Sequence changes in a minibinder against a helix-turn-helix protein

The target was a helix-turn-helix domain-containing protein from Pseudomonadota.

Target sequence: MQLSTSSDRRHVMDEKLFKELEANLKEAVKVAKGASKPKSIYVVLTPAQIKAIRASVNMSQASFARAFQLSTDTIKGWEQGKRKPDAAATNYLRLIRANPELVLKTLAA

Starting binder sequence: SFSKEEAIKMIEGLLQVMREELESLKKQEKSENEKTRKEAKKLIPKAEQEIKDYEKFLEYVKNQ

Predicted starting complex, target first:
Amino acid sequence: MQLSTSSDRRHVMDEKLFKELEANLKEAVKVAKGASKPKSIYVVLTPAQIKAIRASVNMSQASFARAFQLSTDTIKGWEQGKRKPDAAATNYLRLIRANPELVLKTLAA
Amino acid sequence: SFSKEEAIKMIEGLLQVMREELESLKKQEKSENEKTRKEAKKLIPKAEQEIKDYEKFLEYVKNQ
């Protein structure tokens, strides 16, 4: 359950921006699970870069999939170059690389 | 349920990783593999534009 803490105009704008970021995370999870068509957004990750992101959190493919609500087959396909993440999945992976604790906190909410 | 501070941290994190990705592409532009060089040359300006767009977005969020 997500609740607004304020009705101030500045807080409404902040809340709109924050909801856009949250929606991007939820979209990335949904796309990684194969539920949505990609948006028209630039995508730049190689299989080696994706493997490096998983290595940065010191997880096996199976553990990474469980922690970040992906399938193991998705991670394997990305790292083998059989599939390429779209823009939303790419941003999800970038957020994991940058701040895995924030991503895990967001997923637990 | 993102605070302003959390949104800023997320955008800064995305930018940091995008910059790492751009540096990797610049190395690939010097690859001996022709396909790798051509792909990197195509992607570099797109990565640069993506970073600029997120930098503008970060500035906007900081000033709210």

All structures and effects on binding described here were computed estimates, presumably reasonable but not measured.

In trial 1, introducing Tyr60→His into helix 2 of the starting binder weakened predicted binding. Tyr60 had rested against target Met13 and Leu17, and the variant could not be placed reliably on the target. The smaller, more polar histidine probably covered these nonpolar side chains less well. The starting design remained the parent sequence, the basis for the next trial.

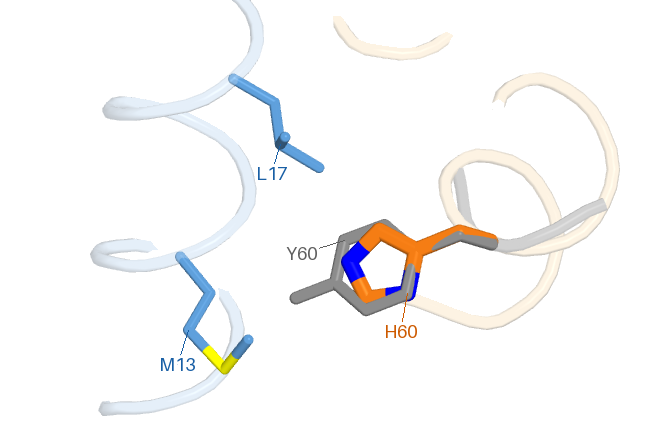
Tyr60→His on the earlier design's pose near target Met13 and Leu17, with the old side chain gray, the new one orange and target residues blue. Dashes in these pictures mark polar contacts in a single prediction; some don't hold up in repeat predictions, and the text doesn't count them.

For Leu14→Ala + Leu25→Phe in trial 2, the predicted outcome was a loss of affinity. In binder helix 1, Leu14 had packed against target Asn91, Arg94 and Leu95, whereas binder Leu25 had made no consistent contact. No dependable pose emerged. Shortening Leu14 may have left a gap, although its effect was not isolated.

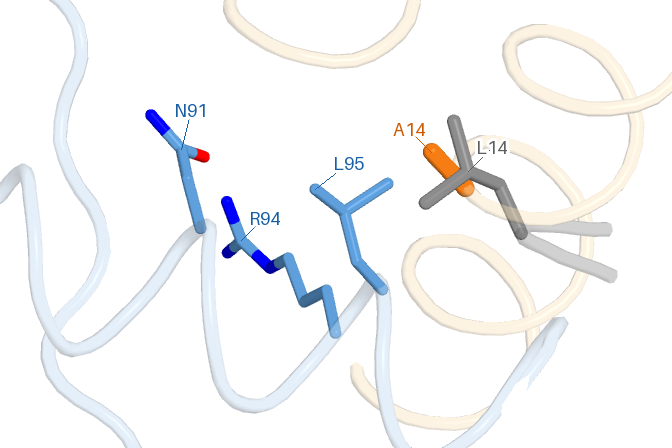
Leu14→Ala beside target Asn91, Arg94 and Leu95.

Trial 3, Ser3→Asn + Leu14→Met + Val61→Ile, was flagged as a predicted affinity loss. Binder Ser3 and Val61 had only grazed target Phe18 and Leu17, respectively. Exchanging the well-packed Leu14 for a more flexible methionine was therefore a plausible cause, but the variant's placement was too uncertain to tell.

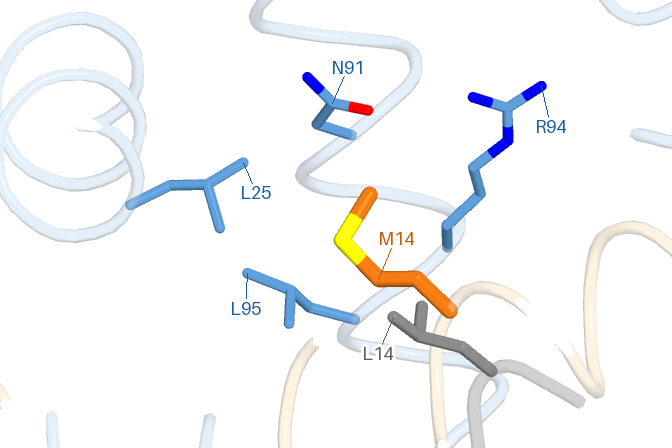
Leu14→Met with target Leu25, Asn91, Arg94 and Leu95.

When Ser3→Asn + Ile11→Glu was introduced in trial 4, modelled binding was greatly weakened. Ile11, in binder helix 1, had lain against target Leu21, and the variant had no reliable pose. Burying a carboxylate against leucine is costly, which suggested that this change mattered more than the one at the peripheral Ser3.

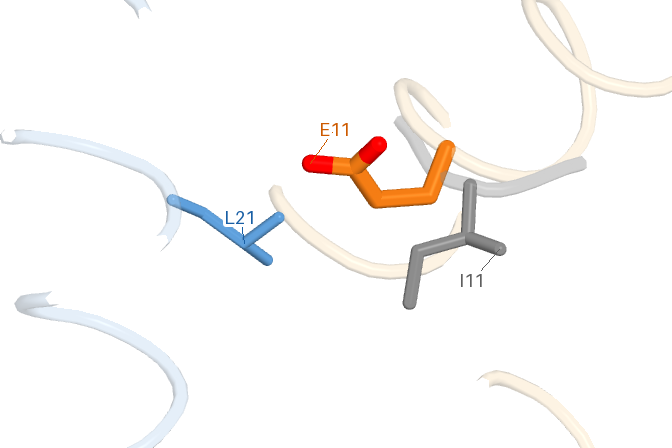
Ile11→Glu on the earlier design's pose, next to target Leu21.

For Lys4→Met + Leu14→Phe + Glu21→Leu in trial 5, the prediction was lower affinity. Binder Lys4 had contacted target Phe18, while Glu21 had packed against target Leu45 and Arg94 and formed a salt bridge with the latter. Leucine could not keep that charge pairing, and phenylalanine may have crowded position 14. The variant was not placed with confidence, and the three effects could not be separated.

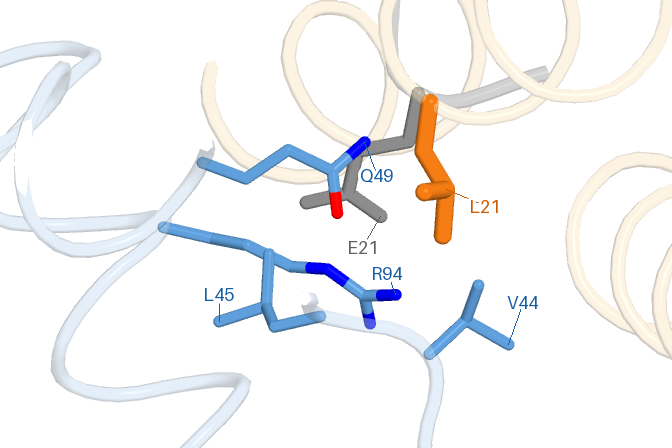
Glu21→Leu on the earlier design's pose, with target Val44, Leu45, Gln49 and Arg94.

Trial 6, Ala7→Lys + Val61→Ala, registered as a predicted affinity gain. Binder Ala7 had sat against target Phe18; in a shifted pose, Lys7 only brushed target Glu22. Position 61 lost its marginal contact with target Leu17. A positive charge near the target's glutamate may have helped, but these light contacts explained little. The variant became the parent sequence.

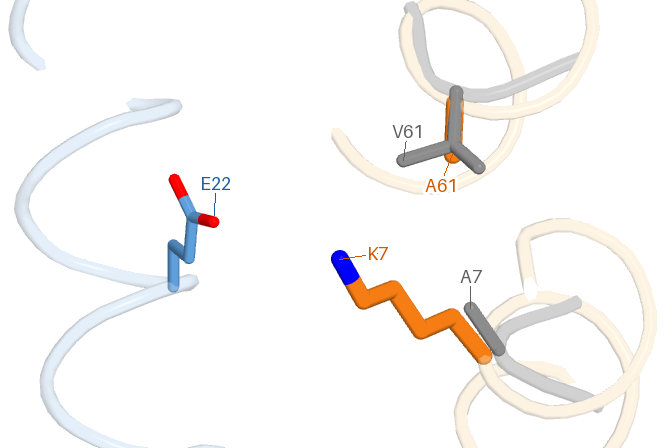
Ala7→Lys + Val61→Ala with target Glu22, the old binder laid onto the new pose.

Introducing Glu21→Pro + Leu43→Trp + Glu50→Met in trial 7 greatly weakened predicted binding. Both binder glutamates had formed salt bridges with target Arg94. Glu21 had also made a backbone hydrogen bond with target Gln49, Glu50 had hydrogen-bonded to target Tyr42, and Leu43 had skimmed target Val43, Val44 and Thr46. No reliable pose remained. Lost charge pairing, a proline within helix 1 and the bulk of tryptophan could each have contributed.

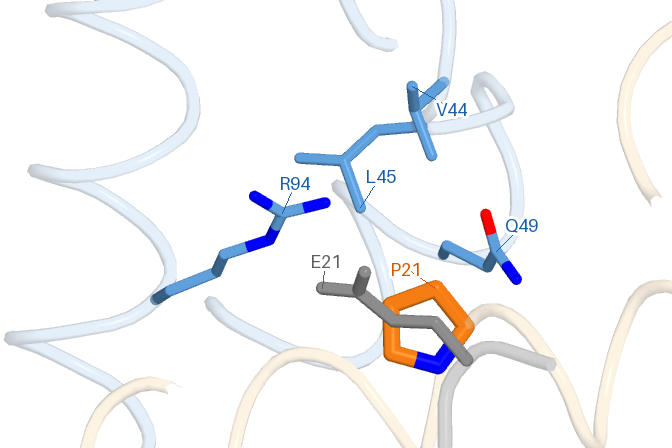
Glu21→Pro on the earlier design's pose, near target Val44, Leu45, Gln49 and Arg94.

For Leu43→Met + Phe57→Arg in trial 8, the computed outcome was a large loss of affinity. Phe57, in binder helix 2, had packed against target Leu21, while binder Leu43 had been peripheral. The variant's pose was uncertain, but placing a charge on a hydrophobic patch seemed the likelier cause.

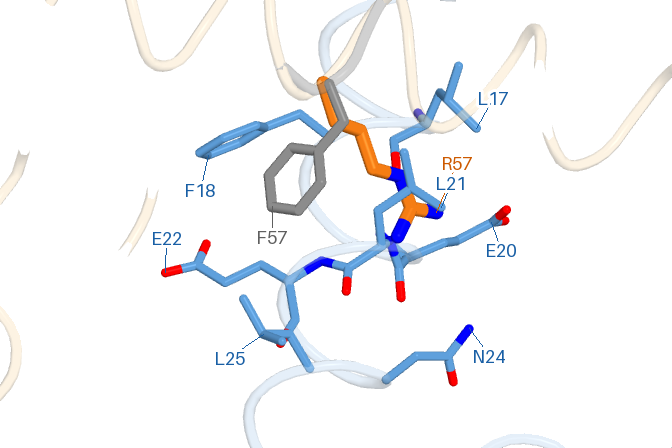
Phe57→Arg on the earlier design's pose, with target residues including Leu17, Phe18, Leu21 and Leu25.

Trial 9, Met10→Leu + Tyr54→Trp, was flagged as a predicted loss of affinity. The pose shifted, and binder position 10 kept target Leu95 while exchanging target Leu25 for Leu102. Trp54 stayed against target Leu21 but lacked the tyrosine's hydrogen bond to target Asn91, and binder Glu21 no longer packed against target Gln49. These losses may have outweighed the new contact, and neither change was kept.

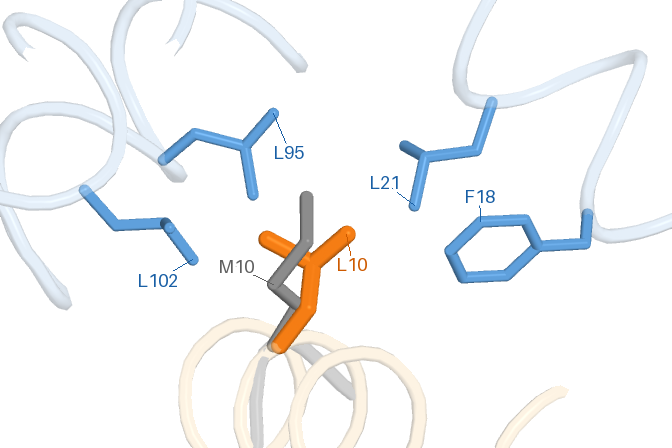
Met10→Leu with target Phe18, Leu21, Leu95 and Leu102, the old binder laid onto the new pose.

When Phe2→Leu + Tyr54→Trp + Ala61→Val was introduced in trial 10, predicted binding improved. In a shifted pose, binder loop position 2 moved from target Val29 to Thr106, position 54 left target Leu21 and Asn91 for Leu25 and Lys26, and the restored Val61 made no lasting contact. Binder Lys9 and Met10 reached target Leu102, and Glu50 hydrogen-bonded to the backbone of target Val43, although Glu21 lost target Leu45 and Gln49. Given trial 9, the value of Trp54 apparently depended on its partners, or the gain came from them. All three changes were carried forward.

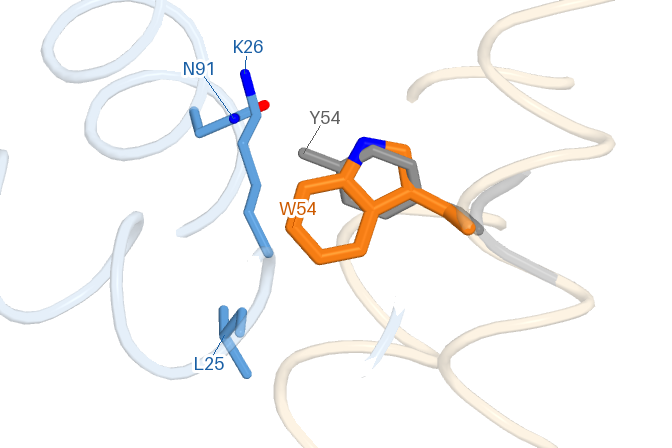
Tyr54→Trp with target Leu25, Lys26 and Asn91, the old binder laid onto the new pose.

For Glu21→Lys + Tyr60→Leu in trial 11, the predicted outcome was a large loss of affinity. Binder Glu21 had paired with target Arg94, and Tyr60 had by then settled against target Ala28, Val31 and Ala32. The variant could not be positioned reliably. Lysine probably repelled the arginine, and leucine may have covered less surface than the aromatic ring.

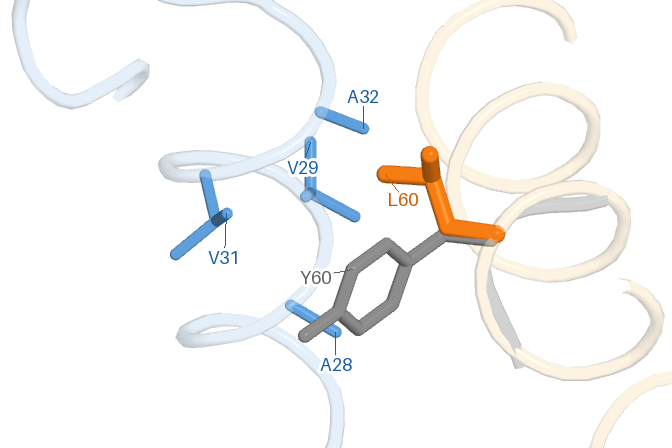
Tyr60→Leu on the earlier design's pose, beside target Ala28, Val29, Val31 and Ala32.

Trial 12, Lys46→His in binder helix 2, registered as a computed affinity gain. Both side chains lay against target Ile41. Elsewhere, binder Glu50 lost its packing with target Tyr42 and its hydrogen bond to target Val43, and Trp54 lost target Leu25. A largely neutral ring may have suited isoleucine better than lysine did, but the contacts did not account for the gain. His46 entered the parent sequence.

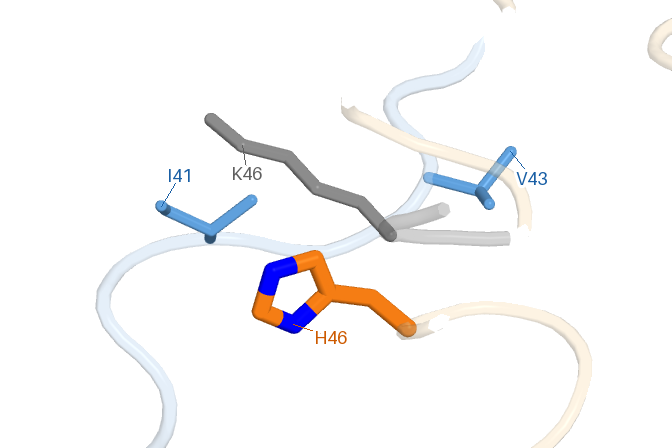
Lys46→His beside target Ile41 and Val43.

Introducing Glu21→Asp + Ala47→Leu in trial 13 weakened modelled binding. Asp21 kept the salt bridge to target Arg94, and Leu47 packed against target Val43, which alanine had hardly reached. As the pose shifted, binder Glu50 traded its salt bridge with target Arg94 for a hydrogen bond to target Asn91, Trp54 gained target Leu21, and Met10 lost target Val103. The shorter aspartate may have drawn the binder into a poorer position. The pair was not retained.

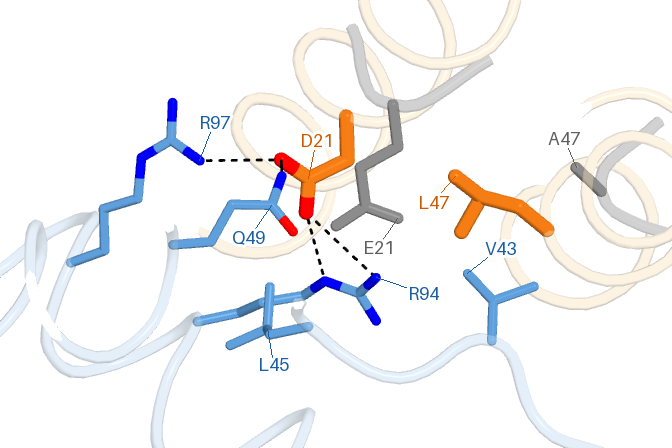
Glu21→Asp + Ala47→Leu with target Val43, Leu45, Gln49, Arg94 and Arg97.

For Met10→Ile + His46→Leu in trial 14, the prediction was reduced affinity. Binder Met10 had spanned target Leu95, Leu102 and Val103, of which Ile10 kept only Leu102, and Leu46 merely grazed target Ile41 and Val43. The shifted binder gained contacts from Glu21 to target Gln49 and from Glu50 to target Ile41, but Glu6 and Lys9 left target Leu102, and Glu6 lost its salt bridge with target Lys105. Poorer packing at either changed position could have been responsible.

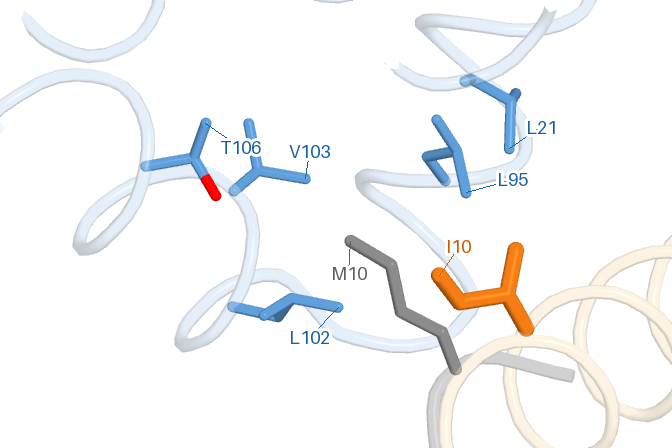
Met10→Ile among target Leu21, Leu95, Leu102, Val103 and Thr106.

Trial 15, Glu6→Val + Met10→Leu, was flagged as a predicted affinity gain. Val6 gave up the salt bridge to target Lys105 and only brushed target Leu102 and Thr106, while Leu10 held target Leu95 and Leu102 but not Val103. The gain may have arisen in binder helix 2, where Asp53 formed a salt bridge with target Lys33 and Trp54 regained target Leu25. Leu10 had been part of a weaker predicted binder in trial 9, so context probably mattered. Both changes were kept.

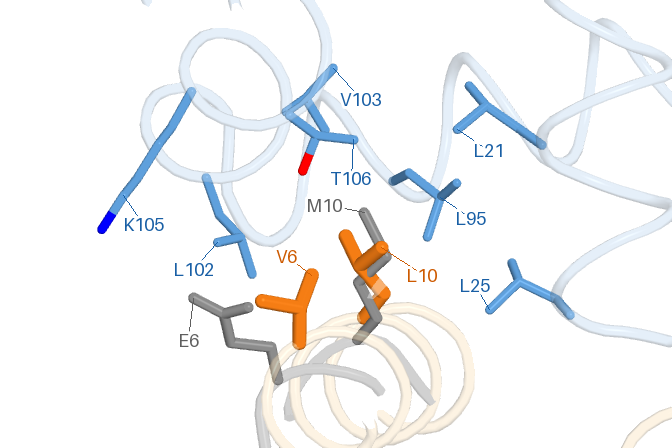
Glu6→Val + Met10→Leu with target residues including Leu95, Leu102, Val103, Lys105 and Thr106.

When Ala47→Leu + Glu50→Asn was introduced in trial 16, predicted binding improved. Leu47 again packed against target Val43. Asn50 gave up the salt bridge to target Arg94, instead hydrogen-bonding to the backbone of target Ile41 and Val43 and resting against target Tyr42. Binder Asp53 lost its pairing with target Lys33. An amide can both donate and accept hydrogen bonds, which probably suited this loop, although neither change was tested alone. The variant became the parent sequence.

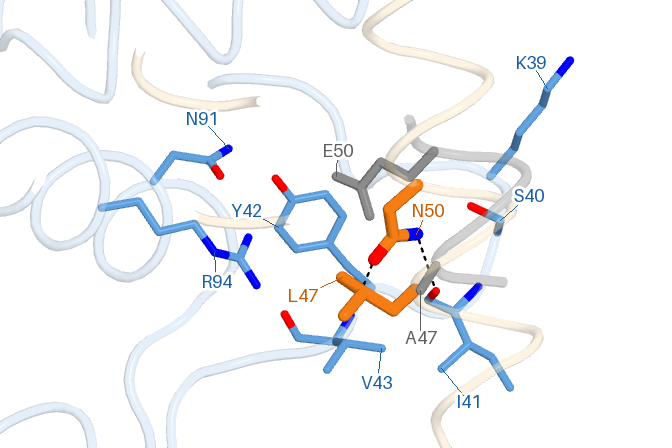
Ala47→Leu + Glu50→Asn with target residues including Ile41, Tyr42, Val43 and Arg94.

For Leu2→Phe + Lys7→Gln + Glu48→Lys in trial 17, the computed outcome was a large loss of affinity. Binder Leu2 had nestled against target Leu25, Val29 and Val31; Lys7 had formed a salt bridge with target Glu22 and lain along target Leu25; and binder Glu48 had made no consistent contact. The variant had no dependable pose. Crowding at position 2 and the lost salt bridge were both plausible causes.

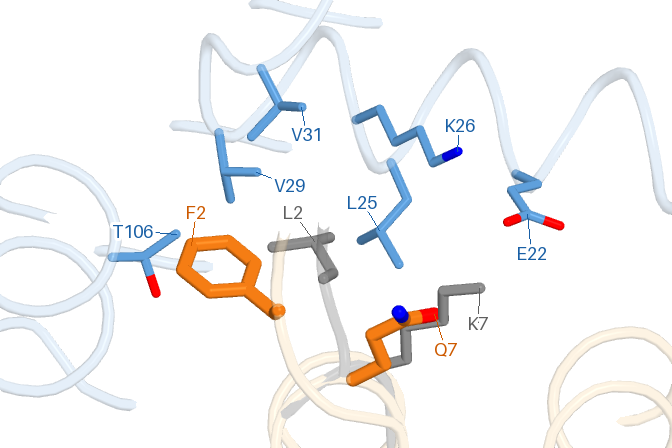
Leu2→Phe + Lys7→Gln on the earlier design's pose, with target residues including Glu22, Leu25, Val29 and Val31.

The best design was that of trial 16, which had a confidently modelled interface and was predicted to bind far better than the start. It carried Phe2→Leu + Glu6→Val + Ala7→Lys + Met10→Leu + Lys46→His + Ala47→Leu + Glu50→Asn + Tyr54→Trp.

Final binder sequence: SLSKEVKIKLIEGLLQVMREELESLKKQEKSENEKTRKEAKKLIPHLEQNIKDWEKFLEYVKNQ

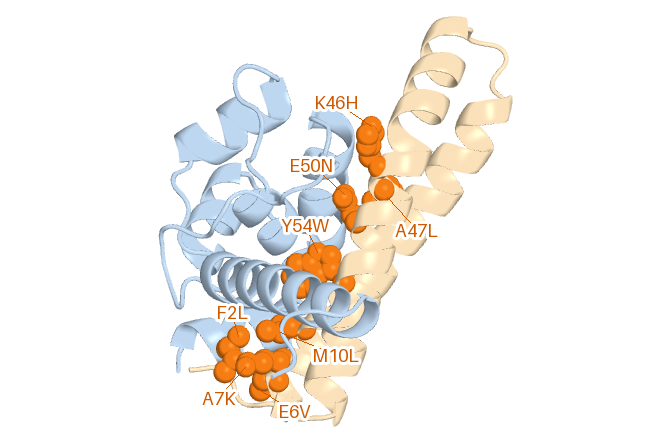
The whole final complex, with the target pale blue, the binder pale orange and side chains that differ from the start as orange spheres.

Overall, the predictions favored a hydrophobic binder face bordered by complementary charges. Aliphatic side chains at binder positions 2, 10 and 11 together covered target Leu25, Val29, Val31, Leu95 and Leu102, while binder Leu14, Val17 and Met18 lay along the target helix from Asn91 to Ala98. In helix 2, the aromatic Trp54, Phe57 and Tyr60 together covered target Phe18, Leu21 and Leu25. Glutamates at binder positions 20 and 21 paired with target Arg97 and Arg94, and lysines at 7 and 56 with target Glu22 and Asp14. The target loop from Ile41 to Val43 was best matched by histidine at 46, leucine at 47 and a backbone-binding asparagine at 50.

The predictions disfavored variants that put a charge at binder position 11 or 57, replaced Leu14 or Glu21, reduced the size of Tyr60, or combined isoleucine at 10 with leucine at 46. Enlarging Leu2 while removing the charge of Lys7 and reversing that of Glu48 also fared poorly. Because most changes were made in groups and the pose moved repeatedly, these preferences were best supported as combinations; only the predicted advantages of tyrosine over histidine at 60 and histidine over lysine at 46 were isolated.